Reshaping a minibinder against an AbiEii/AbiGii family nucleotidyl transferase

A phenylalanine on a loop of the target marked one end of a long binding site, which ran through a cluster of charged side chains to a small, largely nonpolar patch. The target was a nucleotidyl transferase of the AbiEii/AbiGii toxin family from Bacillota, or possibly one domain of it, and the binder was a two-helix protein of 63 residues. All structures and binding effects described here were predicted by computation, and none was measured.

Target sequence: MPSHVTTITSFAAEKYPNIFSQKETAVLTIDVERTFWEKLTILHKIANFPEGKTLPARYARHLYDVYNLGNSWVKESAFDRKELLEKDVAFKQKFYYAKGAHYETATLSSIELLPREDVLSALQEDYQAMRNMIYGNIPEFEEILEFLEKLQEEIHGLE

Starting binder sequence: MTPEEELQIMLMRADNFVDDIELAKAFNDLPIDEEKIEKELIKFLKKLLRAFKKFLEEQEKNQ

The binder's first helix lay along the site. Its Ile9 and Met10 met target Ile30, its polar middle faced target Glu38, Lys39, Lys45 and Arg61, and its Leu23, Ala26 and Phe27 gathered around the loop phenylalanine, target Phe49. Each variant was built on and compared with the template, meaning the best design up to that point.

Owing to serine in place of binder Ala24, the complex was predicted to weaken greatly. The alanine, on the first helix, had rested against target Tyr96, whereas the serine hydrogen-bonded to target Lys45. The binder shifted and lost the hydrogen bonds from its Arg13 to the backbone of target Thr29 and from its Phe27 backbone to target Lys53. The new bond apparently did not repay these losses, and the starting design remained the template.

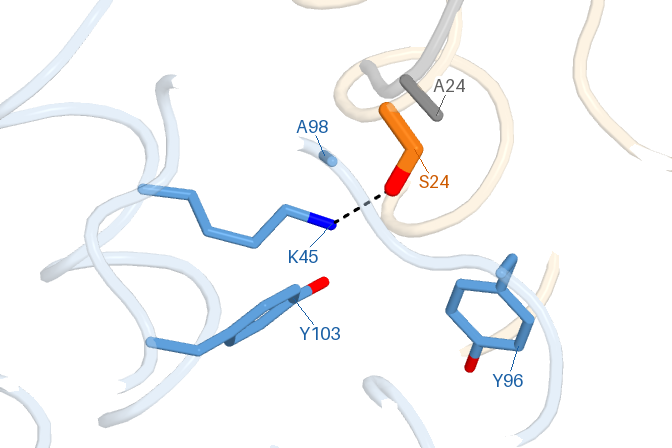
Serine (orange) in place of binder Ala24 (gray), with target Lys45 and Tyr96 in blue and the old binder laid onto the new pose. Here and below, any dashes link polar atoms that lie close in one sampled model; the text follows the consensus of the predictions, so the two can differ.

Assuming the binder acquired glutamine in place of Glu5 along with serine in place of Ala24, the complex was expected to be far less stable. Position 5, early in the first helix, made no lasting contact in either form. The serine again left target Tyr96 for Lys45, and the same bonds to target Thr29 and Lys53 disappeared, so the glutamine offered no rescue.

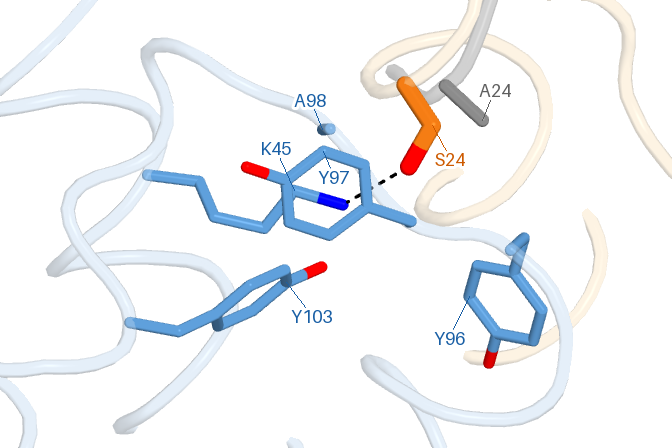
Serine in place of binder Ala24, with target Lys45, Tyr96 and Tyr97.

With arginine in place of Lys36, the binder seemed likely, by prediction, to bind much less avidly. This second-helix lysine had no stable contact with the target, and the mutation preserved its charge, yet the variant could not be placed reliably. The contacts did not explain the result.

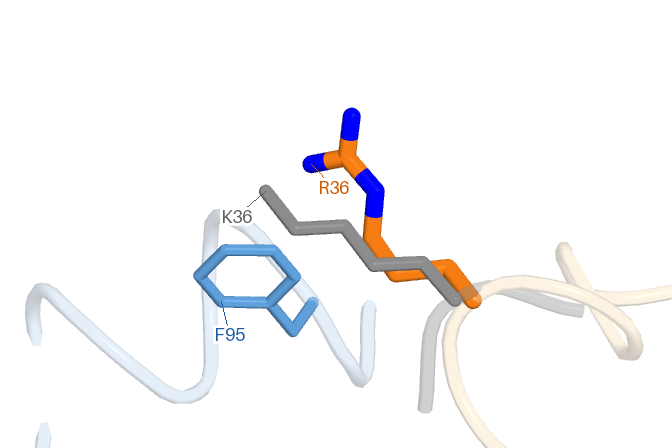
Arginine in place of binder Lys36, laid onto the earlier pose, with target Phe95.

Glutamine in place of binder Phe27 caused the modelled complex to weaken sharply. Near the end of the first helix, the ring had nestled among target Lys45, Asn48, Phe49, Pro50, Ala98, Gly100 and Ala101. Glutamine kept part of this packing and hydrogen-bonded to the backbone of target Lys45 and Gly100, but a slim polar side chain was probably a poor substitute for a broad nonpolar face.

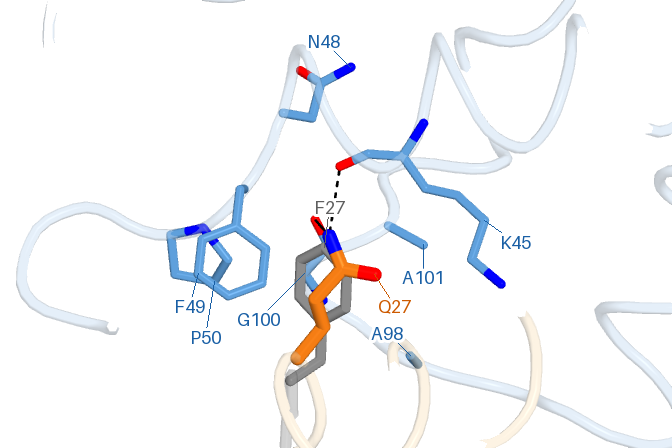
Glutamine in place of binder Phe27, with target Lys45, Phe49, Pro50 and Gly100.

Given tryptophan in place of binder Arg13, the complex was computed to be much less stable. From the first helix, the arginine had formed a salt bridge with target Glu38 and a hydrogen bond to the backbone of Thr29, despite the like charge of target Arg34 nearby. No dependable pose emerged for the variant, plausibly because a bulky, neutral ring could not reproduce those polar links.

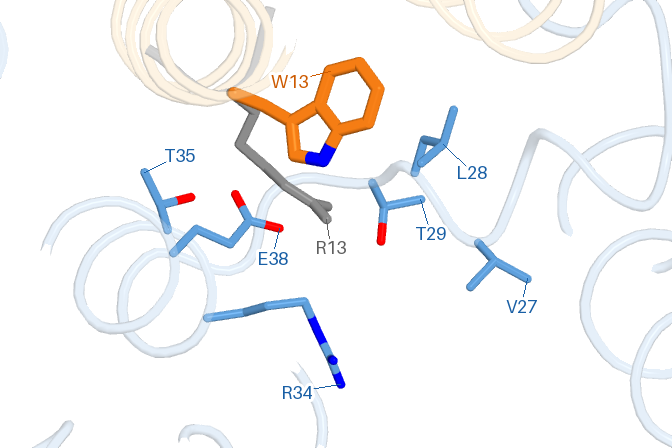
Tryptophan in place of binder Arg13, laid onto the earlier pose, with target Thr29, Arg34 and Glu38.

With glutamine in place of Glu5 and valine in place of Gln8, the binder was predicted to bind less avidly. Neither first-helix position had engaged the target consistently. Both now touched target Ile19, and the glutamine hydrogen-bonded to its backbone. The binder moved, however, and its bonds to target Thr29 and Lys53 were lost, which suggested that contacts at the edge had come at the expense of established ones.

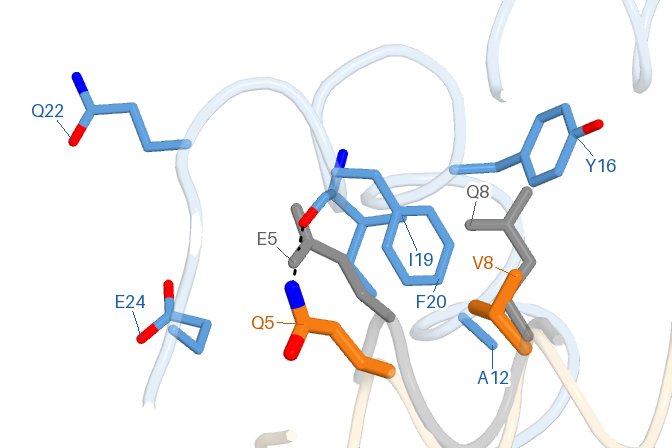
Glutamine and valine in place of binder Glu5 and Gln8, with target Ile19 and Phe20 and the old binder laid onto the new pose.

Owing to valine in place of Ala24 and phenylalanine in place of Lys54 in the binder, the predicted complex weakened. Valine still leaned on target Tyr96, while position 54, on the second helix, stayed out of the interface. In the altered pose, binder Met12 and Arg13 slipped off target Thr35, and Arg13 lost its bond to Thr29. Valine suits helices less well than alanine, but the two mutations could not be judged separately.

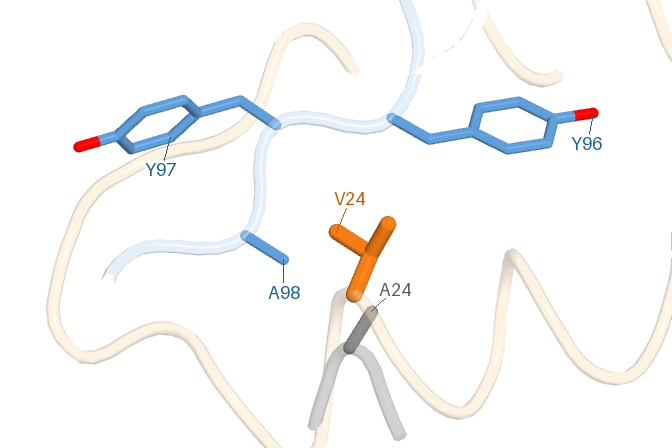
Valine in place of binder Ala24, with target Tyr96, Tyr97 and Ala98.

Assuming the binder took tyrosine in place of Phe27 and isoleucine in place of Phe44, the complex was expected to be less stable. Tyrosine retained much of the ring's packing and hydrogen-bonded to the backbone of target Lys45, but no longer lay against Lys45 or Asn48. On the second helix, isoleucine gave up the contact that Phe44 had made with target Leu28. Either loss could have contributed.

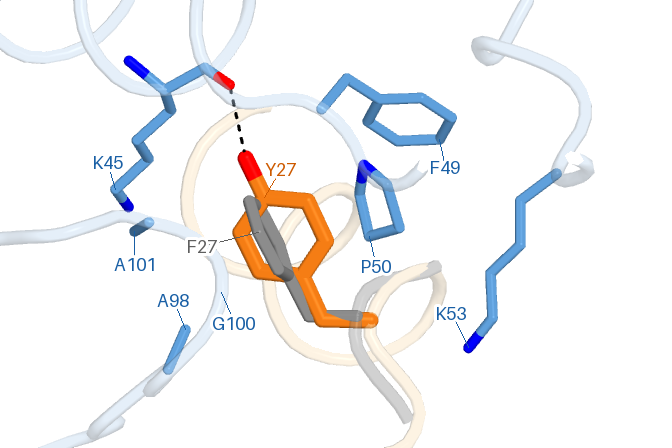
Tyrosine in place of binder Phe27, with target Lys45, Phe49 and Pro50.

With glutamate in place of Asp15 and asparagine in place of Arg50, the binder was modelled as binding far less avidly. Position 50, on the second helix, had no regular partner before or after. Glutamate, on the first, kept the salt bridge to target Arg61 but sat close to the negative charge of target Asp65, and the bonds to target Thr29 and Lys53 broke. Repulsion of the longer acid may have played a part.

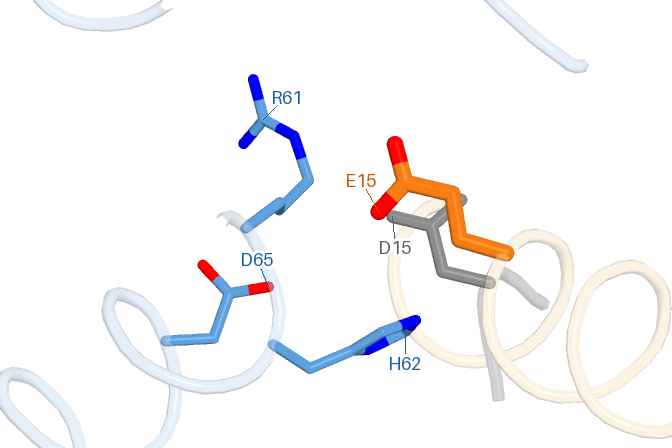
Glutamate in place of binder Asp15, with target Arg61, His62 and Asp65.

As a result of methionine in place of Phe44 and isoleucine in place of Lys47, both in the binder's second helix, the computed complex weakened. The lysine had only grazed target Thr25, whereas isoleucine settled against target Phe20, and binder Asp19 gained a salt bridge to target Arg61. Methionine, however, did not keep the ring's contact with target Leu28, and that loss or the accompanying shift perhaps outweighed the gains.

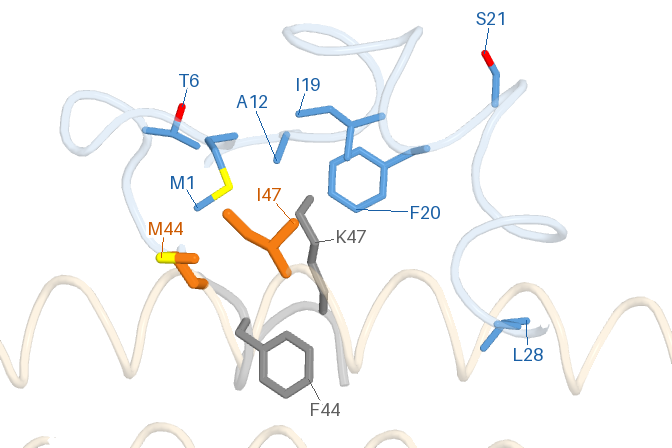
Methionine and isoleucine in place of binder Phe44 and Lys47, with target Ile19, Phe20 and Leu28.

Once the binder acquired glutamate in place of Met12 and isoleucine in place of Leu30, the complex was predicted to be far less stable. No convincing pose was found. Leu30, in the loop between the helices, had lacked a steady partner, but Met12 had reached from the first helix to target Thr35, Lys39 and Asp65. An acid placed beside Asp65 was one possible cause.

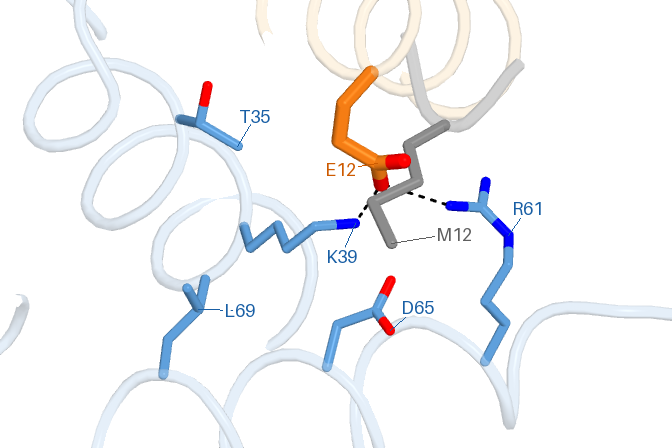
Glutamate in place of binder Met12, with target Thr35, Lys39 and Asp65.

With asparagine in place of Arg13 and leucine in place of Phe27, the binder was expected to bind much less avidly, and its position on the target became uncertain. Asparagine could not form the salt bridge to target Glu38, and leucine presumably offered less surface to the pocket beside target Phe49. Each mutation's share was unknown.

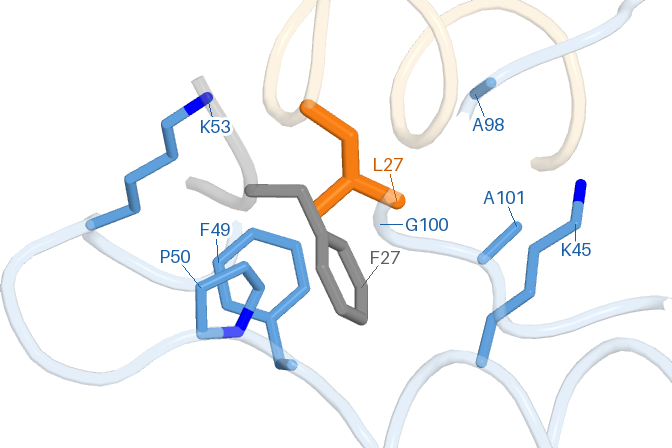
Leucine in place of binder Phe27, with target Phe49, Pro50 and Ala98.

Owing to leucine in place of binder Met12 alone, the modelled complex weakened severely. This variant also lacked a reliable pose, although leucine is neutral, so charge could not account for both results at this position. The flexible, unbranched methionine may have fitted among target Thr35, Lys39 and Asp65 in a way that neither replacement could.

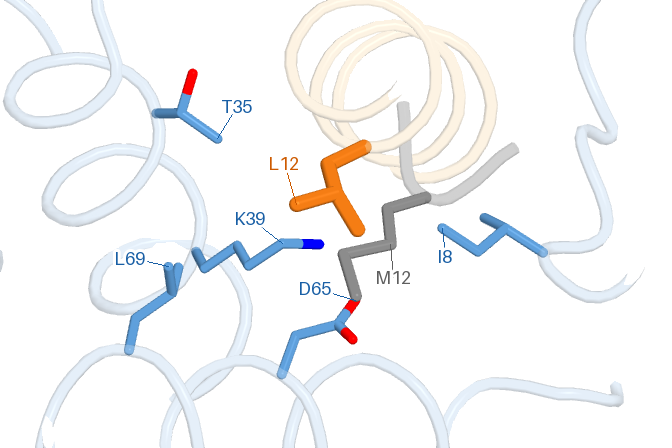
Leucine in place of binder Met12, with target Thr35, Lys39, Asp65 and Leu69.

Assuming the binder acquired isoleucine in place of Ala26, the complex was predicted to be more stable. The alanine, late in the first helix, had touched target Phe49 and Pro56 while its backbone hydrogen-bonded to Lys53. Isoleucine preserved all of this and also packed against Lys53, probably covering nonpolar surface beyond the reach of a methyl group. Binder Phe27 lost its backbone bond to that lysine but gained contact with target Lys99, and binder Met1 reached target Val32. This variant became the template.

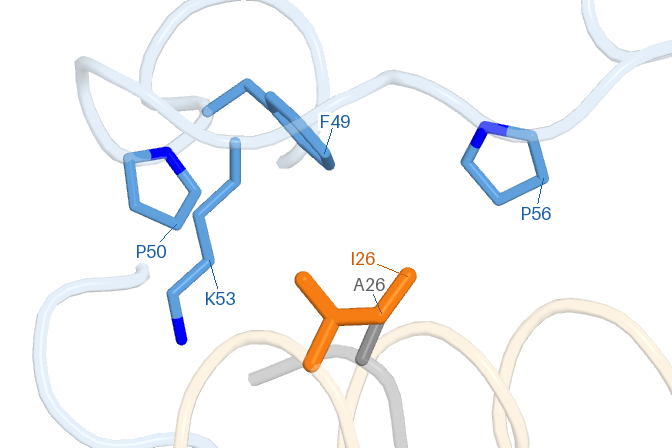
Isoleucine in place of binder Ala26, with target Phe49, Lys53 and Pro56.

With threonine in place of Asp19 and leucine in place of Phe44, the binder was computed to bind less avidly than the new template. The first-helix aspartate had formed a salt bridge with target Arg58 and bonded to Tyr59 through its backbone. Threonine lost both links, though it still packed against target Tyr59, bonded to His62 and now touched Ile42. Position 44 had no firm contact in either model, making the lost charge a plausible but unproven cause.

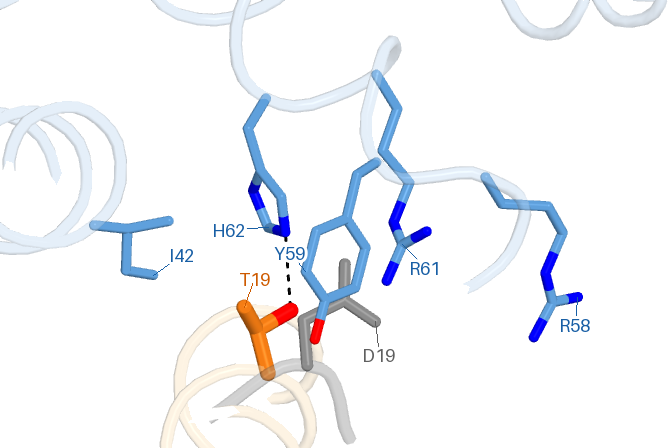
Threonine in place of binder Asp19, with target Arg58, Tyr59 and His62.

Glutamine in place of binder Glu5 and valine in place of Gln8, now on the Ile26 template, again weakened the predicted complex. This time neither position held on to the target, and binder Ile9 drew away from target Thr35. The contacts offered little further explanation.

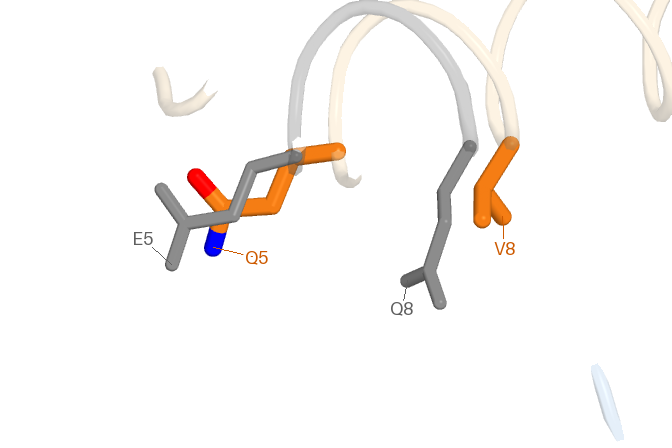
Glutamine and valine in place of binder Glu5 and Gln8, with no target residue near enough to be drawn.

Given threonine in place of Ile9 and serine in place of Ala24 in the binder, the complex was expected to be more stable. Threonine, branched like isoleucine, maintained the packing against target Ile30, Val32 and Thr35. The serine stayed on target Tyr96 and hydrogen-bonded to the backbone of Tyr97, whereas in earlier variants it had turned to Lys45. Its value thus seemed to depend on how the helix was seated, although Thr9, Ser24 and their interplay with Ile26 could not be disentangled. Both mutations joined Ile26 in the template.

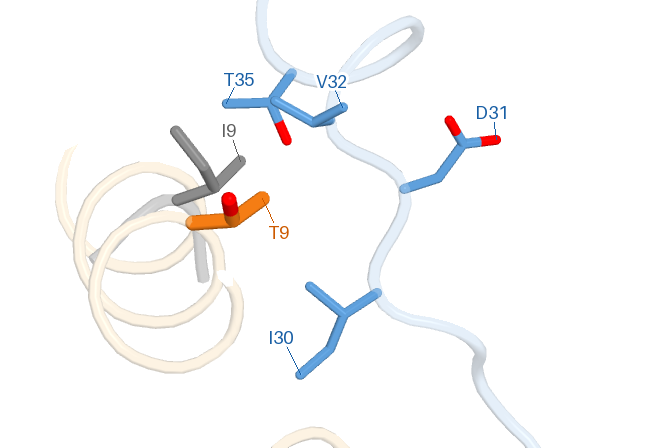
Threonine in place of binder Ile9, with target Ile30, Val32 and Thr35 and the old binder laid onto the new pose.

With isoleucine in place of Met1 and glutamate in place of Phe27, the binder was predicted to bind far less avidly. Its amino terminus let go of target Val32 and Trp73. Glutamate kept contact with target Pro50 and bonded to His102 but abandoned the rest of the ring's pocket, which probably suited a charge poorly. Binder Ser24 and Asn28 also lost their bonds to target Tyr97, and the serine turned to target Lys45.

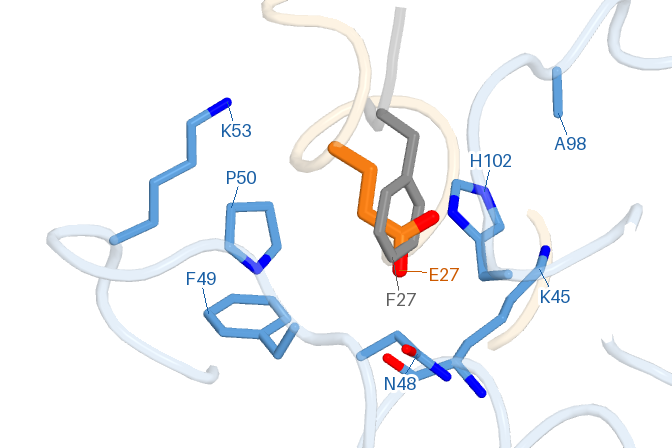
Glutamate in place of binder Phe27, with target Phe49, Pro50 and His102.

Owing to glycine in place of Asn28 and leucine in place of Phe44 in the binder, the computed complex weakened greatly. At the end of the first helix, the asparagine had lain against target Tyr97 and hydrogen-bonded to the backbone of Tyr97 and Lys99. Glycine did none of this, and leucine lost the contact with target Leu28. The bonds from binder Arg13 to target Thr29 and from Ser24 to Tyr97 went too, suggesting that the combined disturbance spread along the helix.

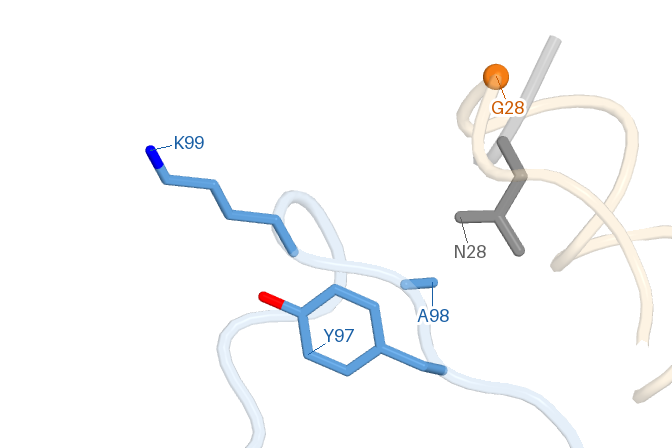
Glycine in place of binder Asn28, with target Tyr97, Ala98 and Lys99.

The best design overall therefore carried threonine in place of Ile9, serine in place of Ala24 and isoleucine in place of Ala26. It was predicted to be a far better binder than the starting design, and its interface was modelled with confidence.

Final binder sequence: MTPEEELQTMLMRADNFVDDIELSKIFNDLPIDEEKIEKELIKFLKKLLRAFKKFLEEQEKNQ

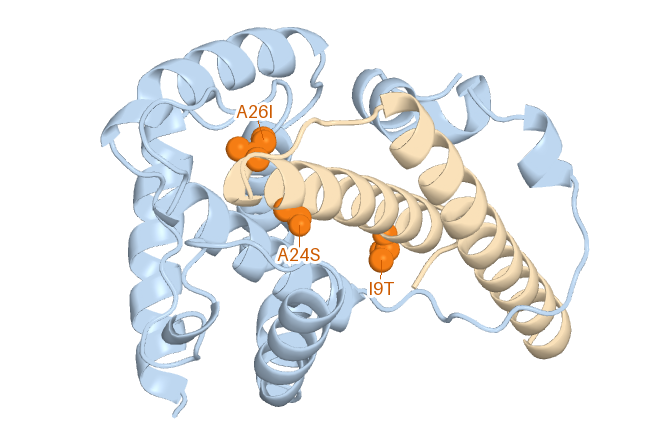
The whole final complex, with the target in pale blue, the binder in pale orange and the side chains that differ from the start as orange spheres.

Against this target, the predictions favored a first helix with packing at both ends and a polar middle. At one end they favored phenylalanine at binder position 27, in the pocket beside target Phe49, and isoleucine at 26, the only improvement traced to a single mutation. Ser24 and Asn28 supplied hydrogen bonds to the backbone of the target's Tyr97 loop, though the serine was favored only alongside Thr9 and Ile26. At the other end, binder Thr9 and Met10 covered target Ile30, and methionine was preferred at 12.

In the middle, the favored design paired binder Arg13 with target Glu38, Asp15 with Arg61, Asn16 with Glu38 and Lys39, Asp19 with Tyr59 and His62, and Asp20 with Lys45 and Lys92, although positions 16 and 20 were never varied. The second helix added packing around target Ile19, Leu28 and Ile30. Every variant lacking binder Phe44 fared worse, but each carried another mutation as well.

The predictions argued against polar or charged replacements for binder Phe27, against leucine or glutamate at 12, and against giving up Arg13. Less directly, they discouraged lengthening Asp15 or replacing Asp19 or Asn28. They did not reward a new contact for its own sake, and favored additions that left the existing packing and polar network largely intact.